# A minibinder against a bacterial DUF1499 domain-containing protein

An arginine on an exposed strand marks this site on a bacterial DUF1499 domain-containing protein, offering both a backbone to pair with and a positively charged side chain. A helix lies alongside, and a 65-residue minibinder is modelled against the two. All structures and outcomes here are computed predictions, not laboratory measurements.

Target sequence: MEFPVPQFKKFSQHLIEIAKKFSLNPEKLRIEFYAPNTQAILIERNEDVDFKIHINLQENRIISVQRLSKNGNDTTDRLKEKYRRFMK

Starting binder sequence: GKILKTAESDGRYIVLRRYVDKNGKYYFKILFYKDKNEADSEHGFSEFILYSEKDAERLFEEYAQ

In silico complex, binder last:
């Protein structure tokens, strides 16, 4: 583990907490942007398709989901259903 | 889904569509295509899903510049 020790440990902890709250897989997540108690932008890889997930942390709501990868185009609607339940 | 807006920008054809989910609630997609001829496809090469009309329109306009 090659992270700055105290900041990265807290960051990983926050990632795990967000993953639990939004039913995301922490082993497939990475953080693109994180502002504590405000917003997070995560990328989750599902079935070889990358999803960019913009989260409002004050409202505990997913604002938008973007499909980034062209791989697995036919599966994206099924996979997006897991995100939709947190979008309103 | 009903097409609300379309644009051609930066070599892309971009479509904002409105859909209705199982519960009768509106949601929105912004779909990106290589050109207008691809727009009959159900899926773009990339797409957004959002439930806020204001956010969807704002995001569409950002890409439609």
């Amino acid at each position: 583990m090659e992270f700055p020790v105290p900041q990265f440990k807290k960051f990983s902890q926050h990632l795990i907490e967000i993953a639990k709250k939004f039913s995301l897989n922490p082993e497939k997540l990475r953080i693109e942007f994180y502002a504590p108690n405000t917003q997070a932008i995560l990328i989750e890889r599902n079935e070889d398709v990358d999803f960019k997930i913009h989260i409002n942390l004050q409202e505990n709501r997913i604002i938008s989901v973007q499909r980034l990868s062209k791989n697995g185009n036919d599966t994206t609607d099924r996979l997006k259903e897991k995100y939709r339940r947190f979008m309103k | 889904g009903k097409i609300l807006k379309t644009a051609e920008s930066d070599g892309r054809y971009i479509v904002l569509r409105r859909y209705v989910d199982k519960n009768g609630k509106y949601y929105f997609k912004i779909l990106f295509y290589k050109d207008k001829n691809e727009a009959d496809s159900e899926h773009g090469f990339s797409e957004f899903i959002l439930y806020s009309e204001k956010d969807a329109e704002r995001l569409f306009e950002e890409y439609a510049q």

The binder's fourth strand pairs with the target strand, its Glu47 facing target Arg67 and its Ile49 facing target Val65. Each trial mutates the template, meaning the best design so far, and mutations carry forward only when a variant becomes the template. All mutations are in the binder.

## The fourth strand and target Arg67

In trial 1, Lys25→Gln, Glu42→Asp, Phe45→Val and Glu47→His are predicted to bind far worse than the template. Glu47 had formed salt bridges with target Arg67 and Lys80, which a mostly neutral histidine is unlikely to maintain. The other replaced side chains had little target contact, making position 47 the likeliest cause, but the variant has no reliable placement to confirm this.

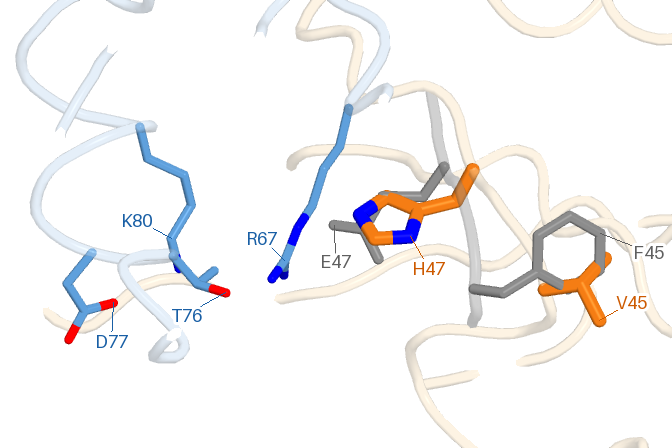
Glu47→His and Phe45→Val near target Arg67 and Lys80, with old side chains gray, new ones orange and target residues blue. The close-ups each come from a single predicted structure, whose polar contacts are dashed; the text follows the consensus of the predictions, so the two can differ.

With Tyr27→His, Lys29→Asn, Ser46→Gly and Glu47→Arg in trial 2, the modelled grip is far weaker. No clear arrangement emerges. Arginine would bring positive charge toward target Arg67 and Lys80, while glycine lacks the serine hydroxyl beside target Gln66. Either could contribute.

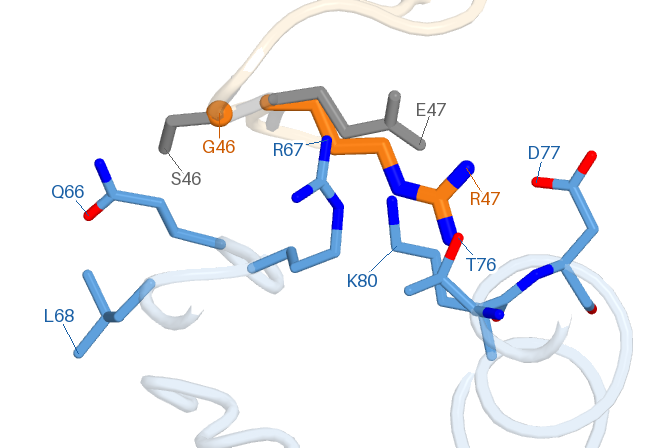
Glu47→Arg and Ser46→Gly, overlaid on the earlier pose, near target Gln66, Arg67 and Lys80.

## The face toward the target helix

Given Tyr27→Trp and Tyr51→Gln in trial 3, binding is expected to improve. On the third strand, the larger Trp27 ring keeps contact with target Arg84 and also reaches Lys80. In the loop after the fourth strand, Gln51 hydrogen-bonds to target Arg84 and stays against Met87 but leaves Lys88. Elsewhere, binder Asp21 and Asp55 gain salt bridges to target Arg84 and Arg61, respectively. Neither mutation is isolated, and both enter the template.

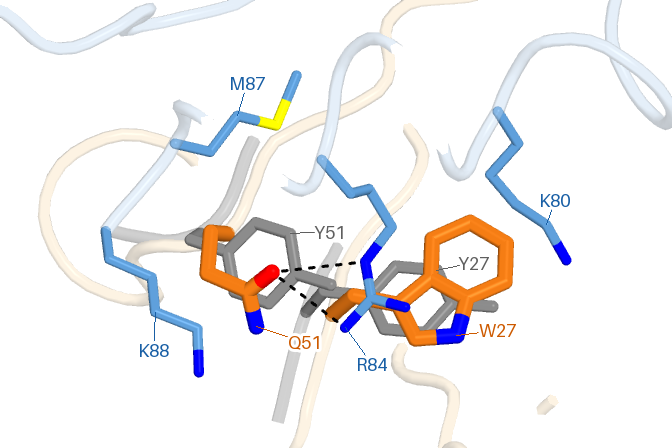
Tyr51→Gln and Tyr27→Trp with target Lys80, Arg84, Met87 and Lys88.

Versus that template, His43→Tyr, Phe48→Tyr, Ile49→Met and Gln51→Tyr in trial 4 give better predicted binding. Met49 keeps isoleucine's contacts with target Lys80 and Met87 and extends its packing to Val65 and Arg84. Loop residue Tyr43 trades a hydrogen bond to target Asn73 for one to Asp77, Tyr48 adds one to target Gln66, and Tyr51 rests against target Met87 and Lys88. The salt bridges gained in trial 3 disappear, but the new contacts apparently outweigh them. All four mutations carry forward.

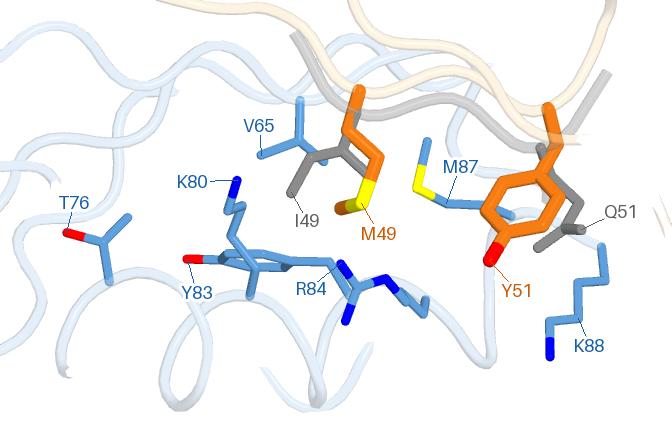
Ile49→Met and Gln51→Tyr with target Val65, Lys80, Arg84, Met87 and Lys88.

With Trp27→Gln, Ser46→Leu, Met49→Glu and Tyr51→Glu in trial 5, the binder is predicted to hold the target far less well. Its position becomes uncertain. Acids might seem suited to the basic target helix, but Met49 had nestled among target Val65, Met87, Lys80 and Arg84. Lysine and arginine have hydrocarbon stems, so this patch may be too nonpolar for a carboxylate.

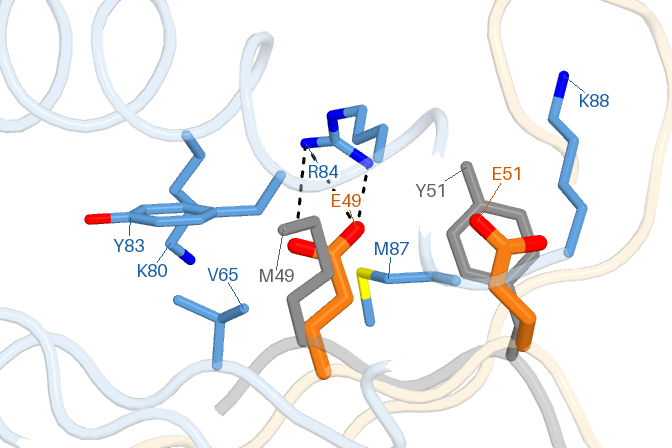
Met49→Glu and Tyr51→Glu near target Val65, Arg84, Met87 and Lys88.

Given Met49→Leu alone in trial 6, expected binding is greatly diminished. Leucine preserves the backbone pairing with target Val65 and still touches Lys80 and Met87, but no longer packs against Val65 or Arg84. Hydrophobicity thus seems insufficient, and the reach of methionine's flexible, unbranched chain probably matters.

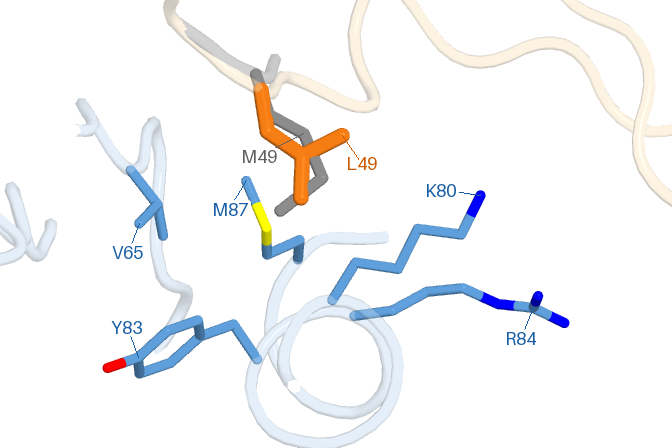
Met49→Leu among target Val65, Lys80, Tyr83, Arg84 and Met87.

In trial 7, Tyr43→Leu, Glu47→Gly, Met49→Ala and Leu50→Gly fall far below the template in predicted binding. The variant cannot be placed reliably. It lacks the acid that paired with target Arg67 and Lys80 and much of the bulk that met Ser64, Val65 and Met87. The glycines may also loosen the binder's strand.

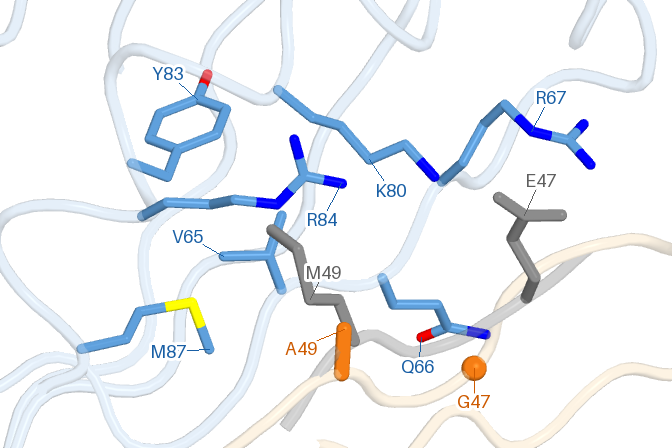
Met49→Ala and Glu47→Gly, overlaid on the earlier pose, near target Val65, Arg67, Lys80 and Met87.

With Asp21→Asn, Ser46→Phe, Met49→Glu and Tyr51→His in trial 8, the computed grip is far worse. No dependable complex forms in the model. Charge again replaces methionine at position 49, and second-strand Asp21 loses the charge that paired with target Lys88, so the cause may be shared.

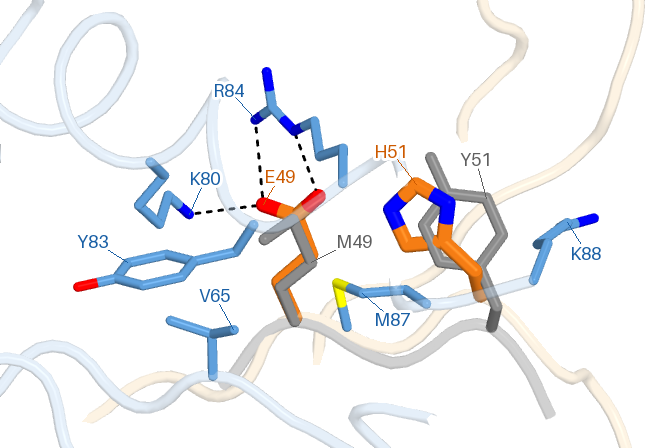
Met49→Glu and Tyr51→His near target Val65, Arg84, Met87 and Lys88.

## Glu47 and the preceding binder loop

Given Glu47→Leu and Tyr63→Met in trial 9, binding is expected to drop sharply. The binding position is unresolved. Tyr63, in the binder's helix, had no consistent target contact, so loss of the salt bridges to target Arg67 and Lys80 is the simpler explanation, although an effect on folding is possible.

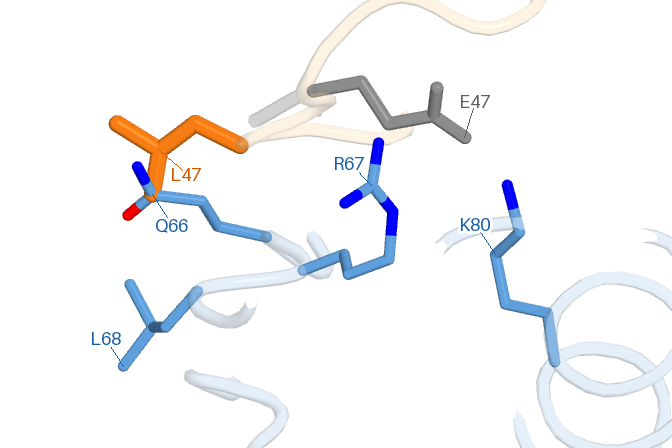
Glu47→Leu, overlaid on the earlier pose, near target Arg67 and Lys80.

Versus the template, Tyr43→Trp in trial 10 is predicted to bind better. Like tyrosine, tryptophan lies against target Gly72, Asn73 and Asp77 and hydrogen-bonds to Asp77, so its partners alone do not explain the gain. Its broader ring may cover them more fully. Elsewhere, binder Asp55 regains its salt bridge to target Arg61 and touches Ile63, while binder Phe45 loses a backbone hydrogen bond to target Arg67. Trp43 joins the template.

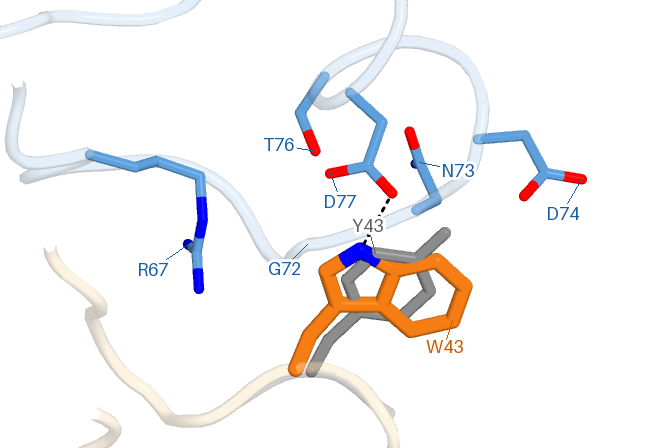
Tyr43→Trp with target Gly72, Asn73 and Asp77.

## The paired strands and their flanks

With Ser46→Ile, Tyr48→Leu, Met49→Ile and Asp55→Glu in trial 11, the predicted grip is far weaker. The binder has no well-defined placement. The hydroxyls facing target Gln66 are gone, and isoleucine at position 49 previously packed less widely than methionine. Both losses plausibly contribute.

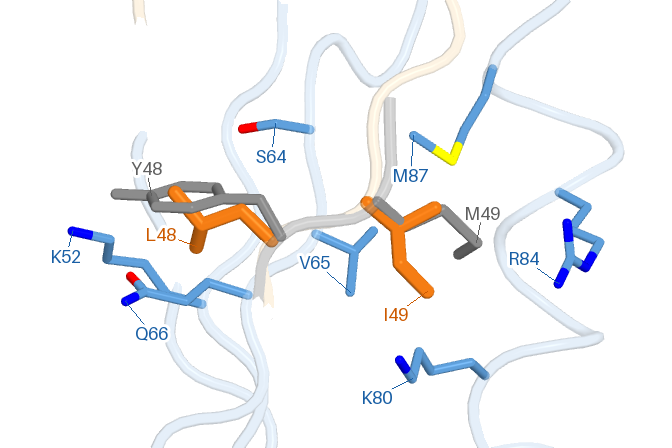
Met49→Ile and Tyr48→Leu, overlaid on the earlier pose, near target Ser64, Val65, Gln66 and Met87.

Given Glu47→Asp and Tyr48→His in trial 12, expected binding is diminished. Asp47 keeps the salt bridges to target Arg67 and Lys80, but its shorter chain no longer packs along Arg67. His48 shifts the hydrogen bond from target Gln66 to Ser64 and stops packing against Ser64. Retained charge may explain why the decline is milder than in other variants at position 47.

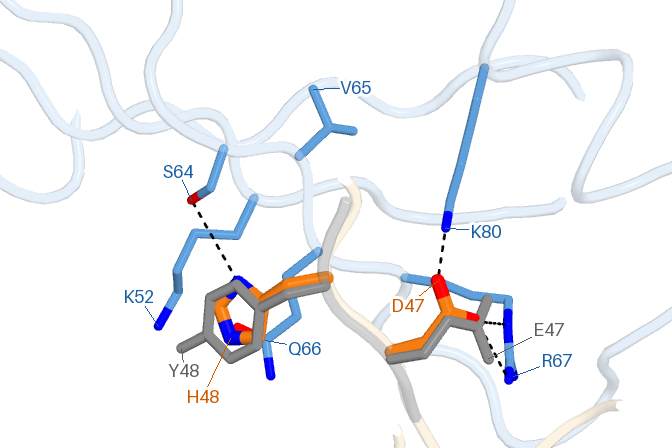
Glu47→Asp and Tyr48→His with target Ser64, Gln66, Arg67 and Lys80.

In trial 13, Gly44→Trp and Leu50→Trp are modelled to bind far worse than the template. Gly44 had made a backbone hydrogen bond to target Arg67, and Leu50 had rested on target Ser64. Bulky rings might distort the loop or crowd the strands, but there is no trustworthy structure to decide.

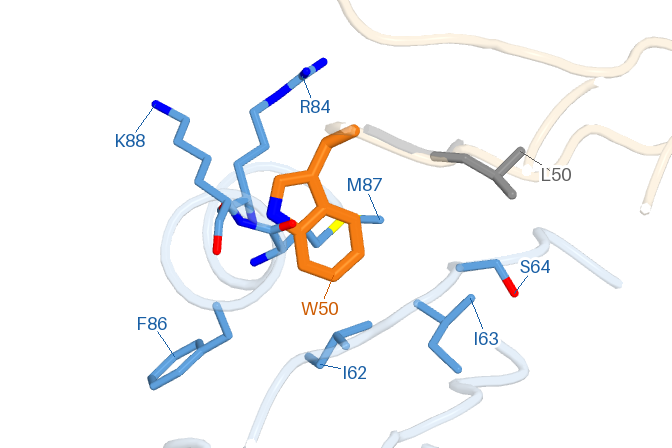
Leu50→Trp, overlaid on the earlier pose, near target Ile63, Ser64 and Met87.

With Phe32→Asp, Phe45→Tyr, Glu47→Gln and Tyr48→Val in trial 14, the computed hold is far poorer. The binder moves to another surface, where Gln47 pairs with the backbone of target Glu32 and Tyr34, and Val48 meets target Phe11 and Tyr34. The move probably reflects a lost fit at the original site.

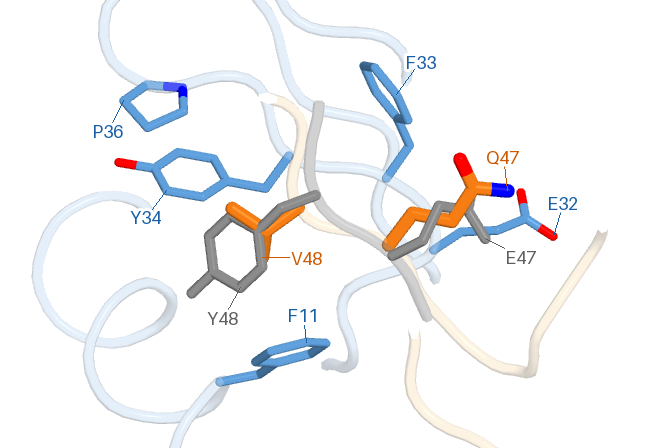
Glu47→Gln and Tyr48→Val, with the old binder overlaid on the new pose, near target Phe11, Glu32, Phe33 and Tyr34.

Given Tyr51→Arg in trial 15, binding is expected to weaken. Arginine still contacts target Met87 and Lys88 but lacks the hydrogen bond that Tyr51 makes to target Arg84 in this template. Positive charge may also sit poorly among these basic neighbors.

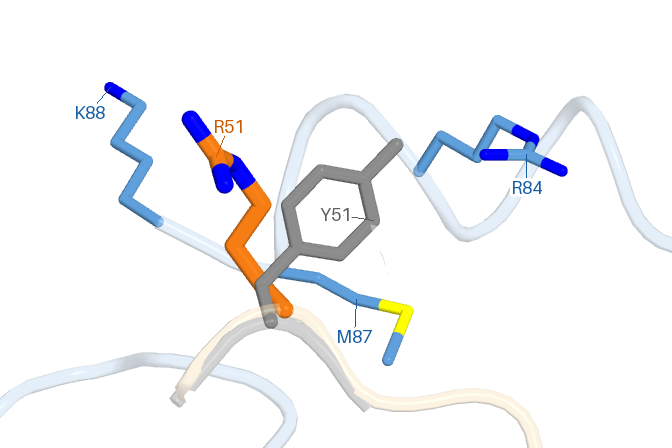
Tyr51→Arg with target Arg84, Met87 and Lys88.

Versus the template, Phe45→Leu, Ser46→Pro, Tyr48→Glu and Leu50→Phe in trial 16 give far worse predicted binding. Glu48 hydrogen-bonds to target Ser64 and Gln66, and Leu45 and Phe50 add packing. However, Pro46 forfeits serine's hydrogen bonds to target Gln66 and the Arg67 backbone, and binder Trp43 loses its bond to target Asp77. Proline, with neither a hydroxyl nor a backbone NH, may unsettle this end of the strand.

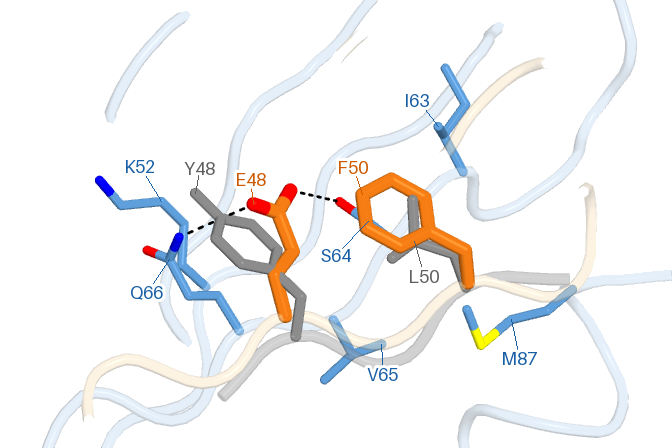
Tyr48→Glu and Leu50→Phe with target Ile63, Ser64 and Gln66.

With Glu47→Lys alone in trial 17, the binder is predicted to grip far worse. It finds no convincing position. The mutation reverses the charge facing target Arg67 and Lys80, probably turning attraction into repulsion.

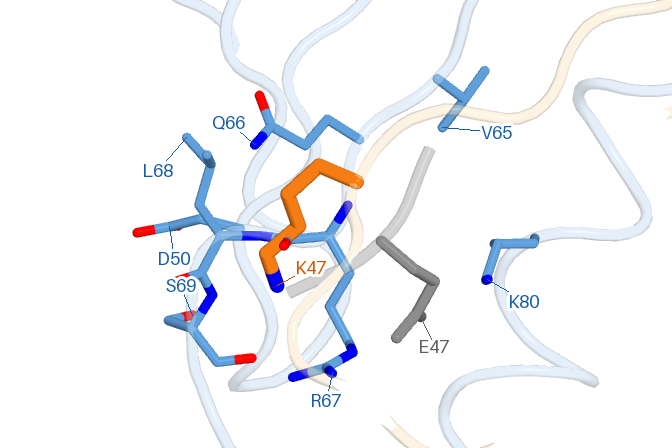
Glu47→Lys, overlaid on the earlier pose, near target Arg67 and Lys80.

## The whole interface

The best design comes from trial 10, with far better predicted binding than the start and a confidently modelled interface. Its net mutations are Tyr27→Trp, His43→Trp, Phe48→Tyr and Ile49→Met.

Final binder sequence: GKILKTAESDGRYIVLRRYVDKNGKYWFKILFYKDKNEADSEWGFSEYMLYSEKDAERLFEEYAQ

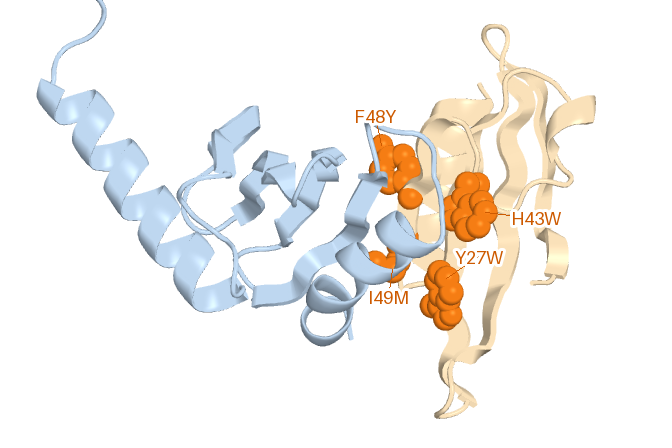
The final complex, with the target pale blue, the binder pale orange and side chains that differ from the start as orange spheres.

The predictions favor a binder strand that pairs with target Val65 and Arg67. Single mutations give the firmest guidance on its side chains. Binder position 47 favors glutamate, facing target Arg67 and Lys80, and position 49 favors methionine, long enough to span target Val65 and the helix. The flanking loops favor aromatics that can hydrogen-bond: Trp43 by target Asp77 and Tyr51 by target Arg84 and Met87.

Combined mutations suggest, less firmly, keeping the hydroxyls of binder Ser46 and Tyr48 toward target Gln66, along with binder Gly44 and Leu50. The predictions disfavor positive charge at binder positions 47 and 51, and leucine at 49. They probably also disfavor neutral residues at 47, small or charged ones at 49, and glycine or proline within the pairing strand.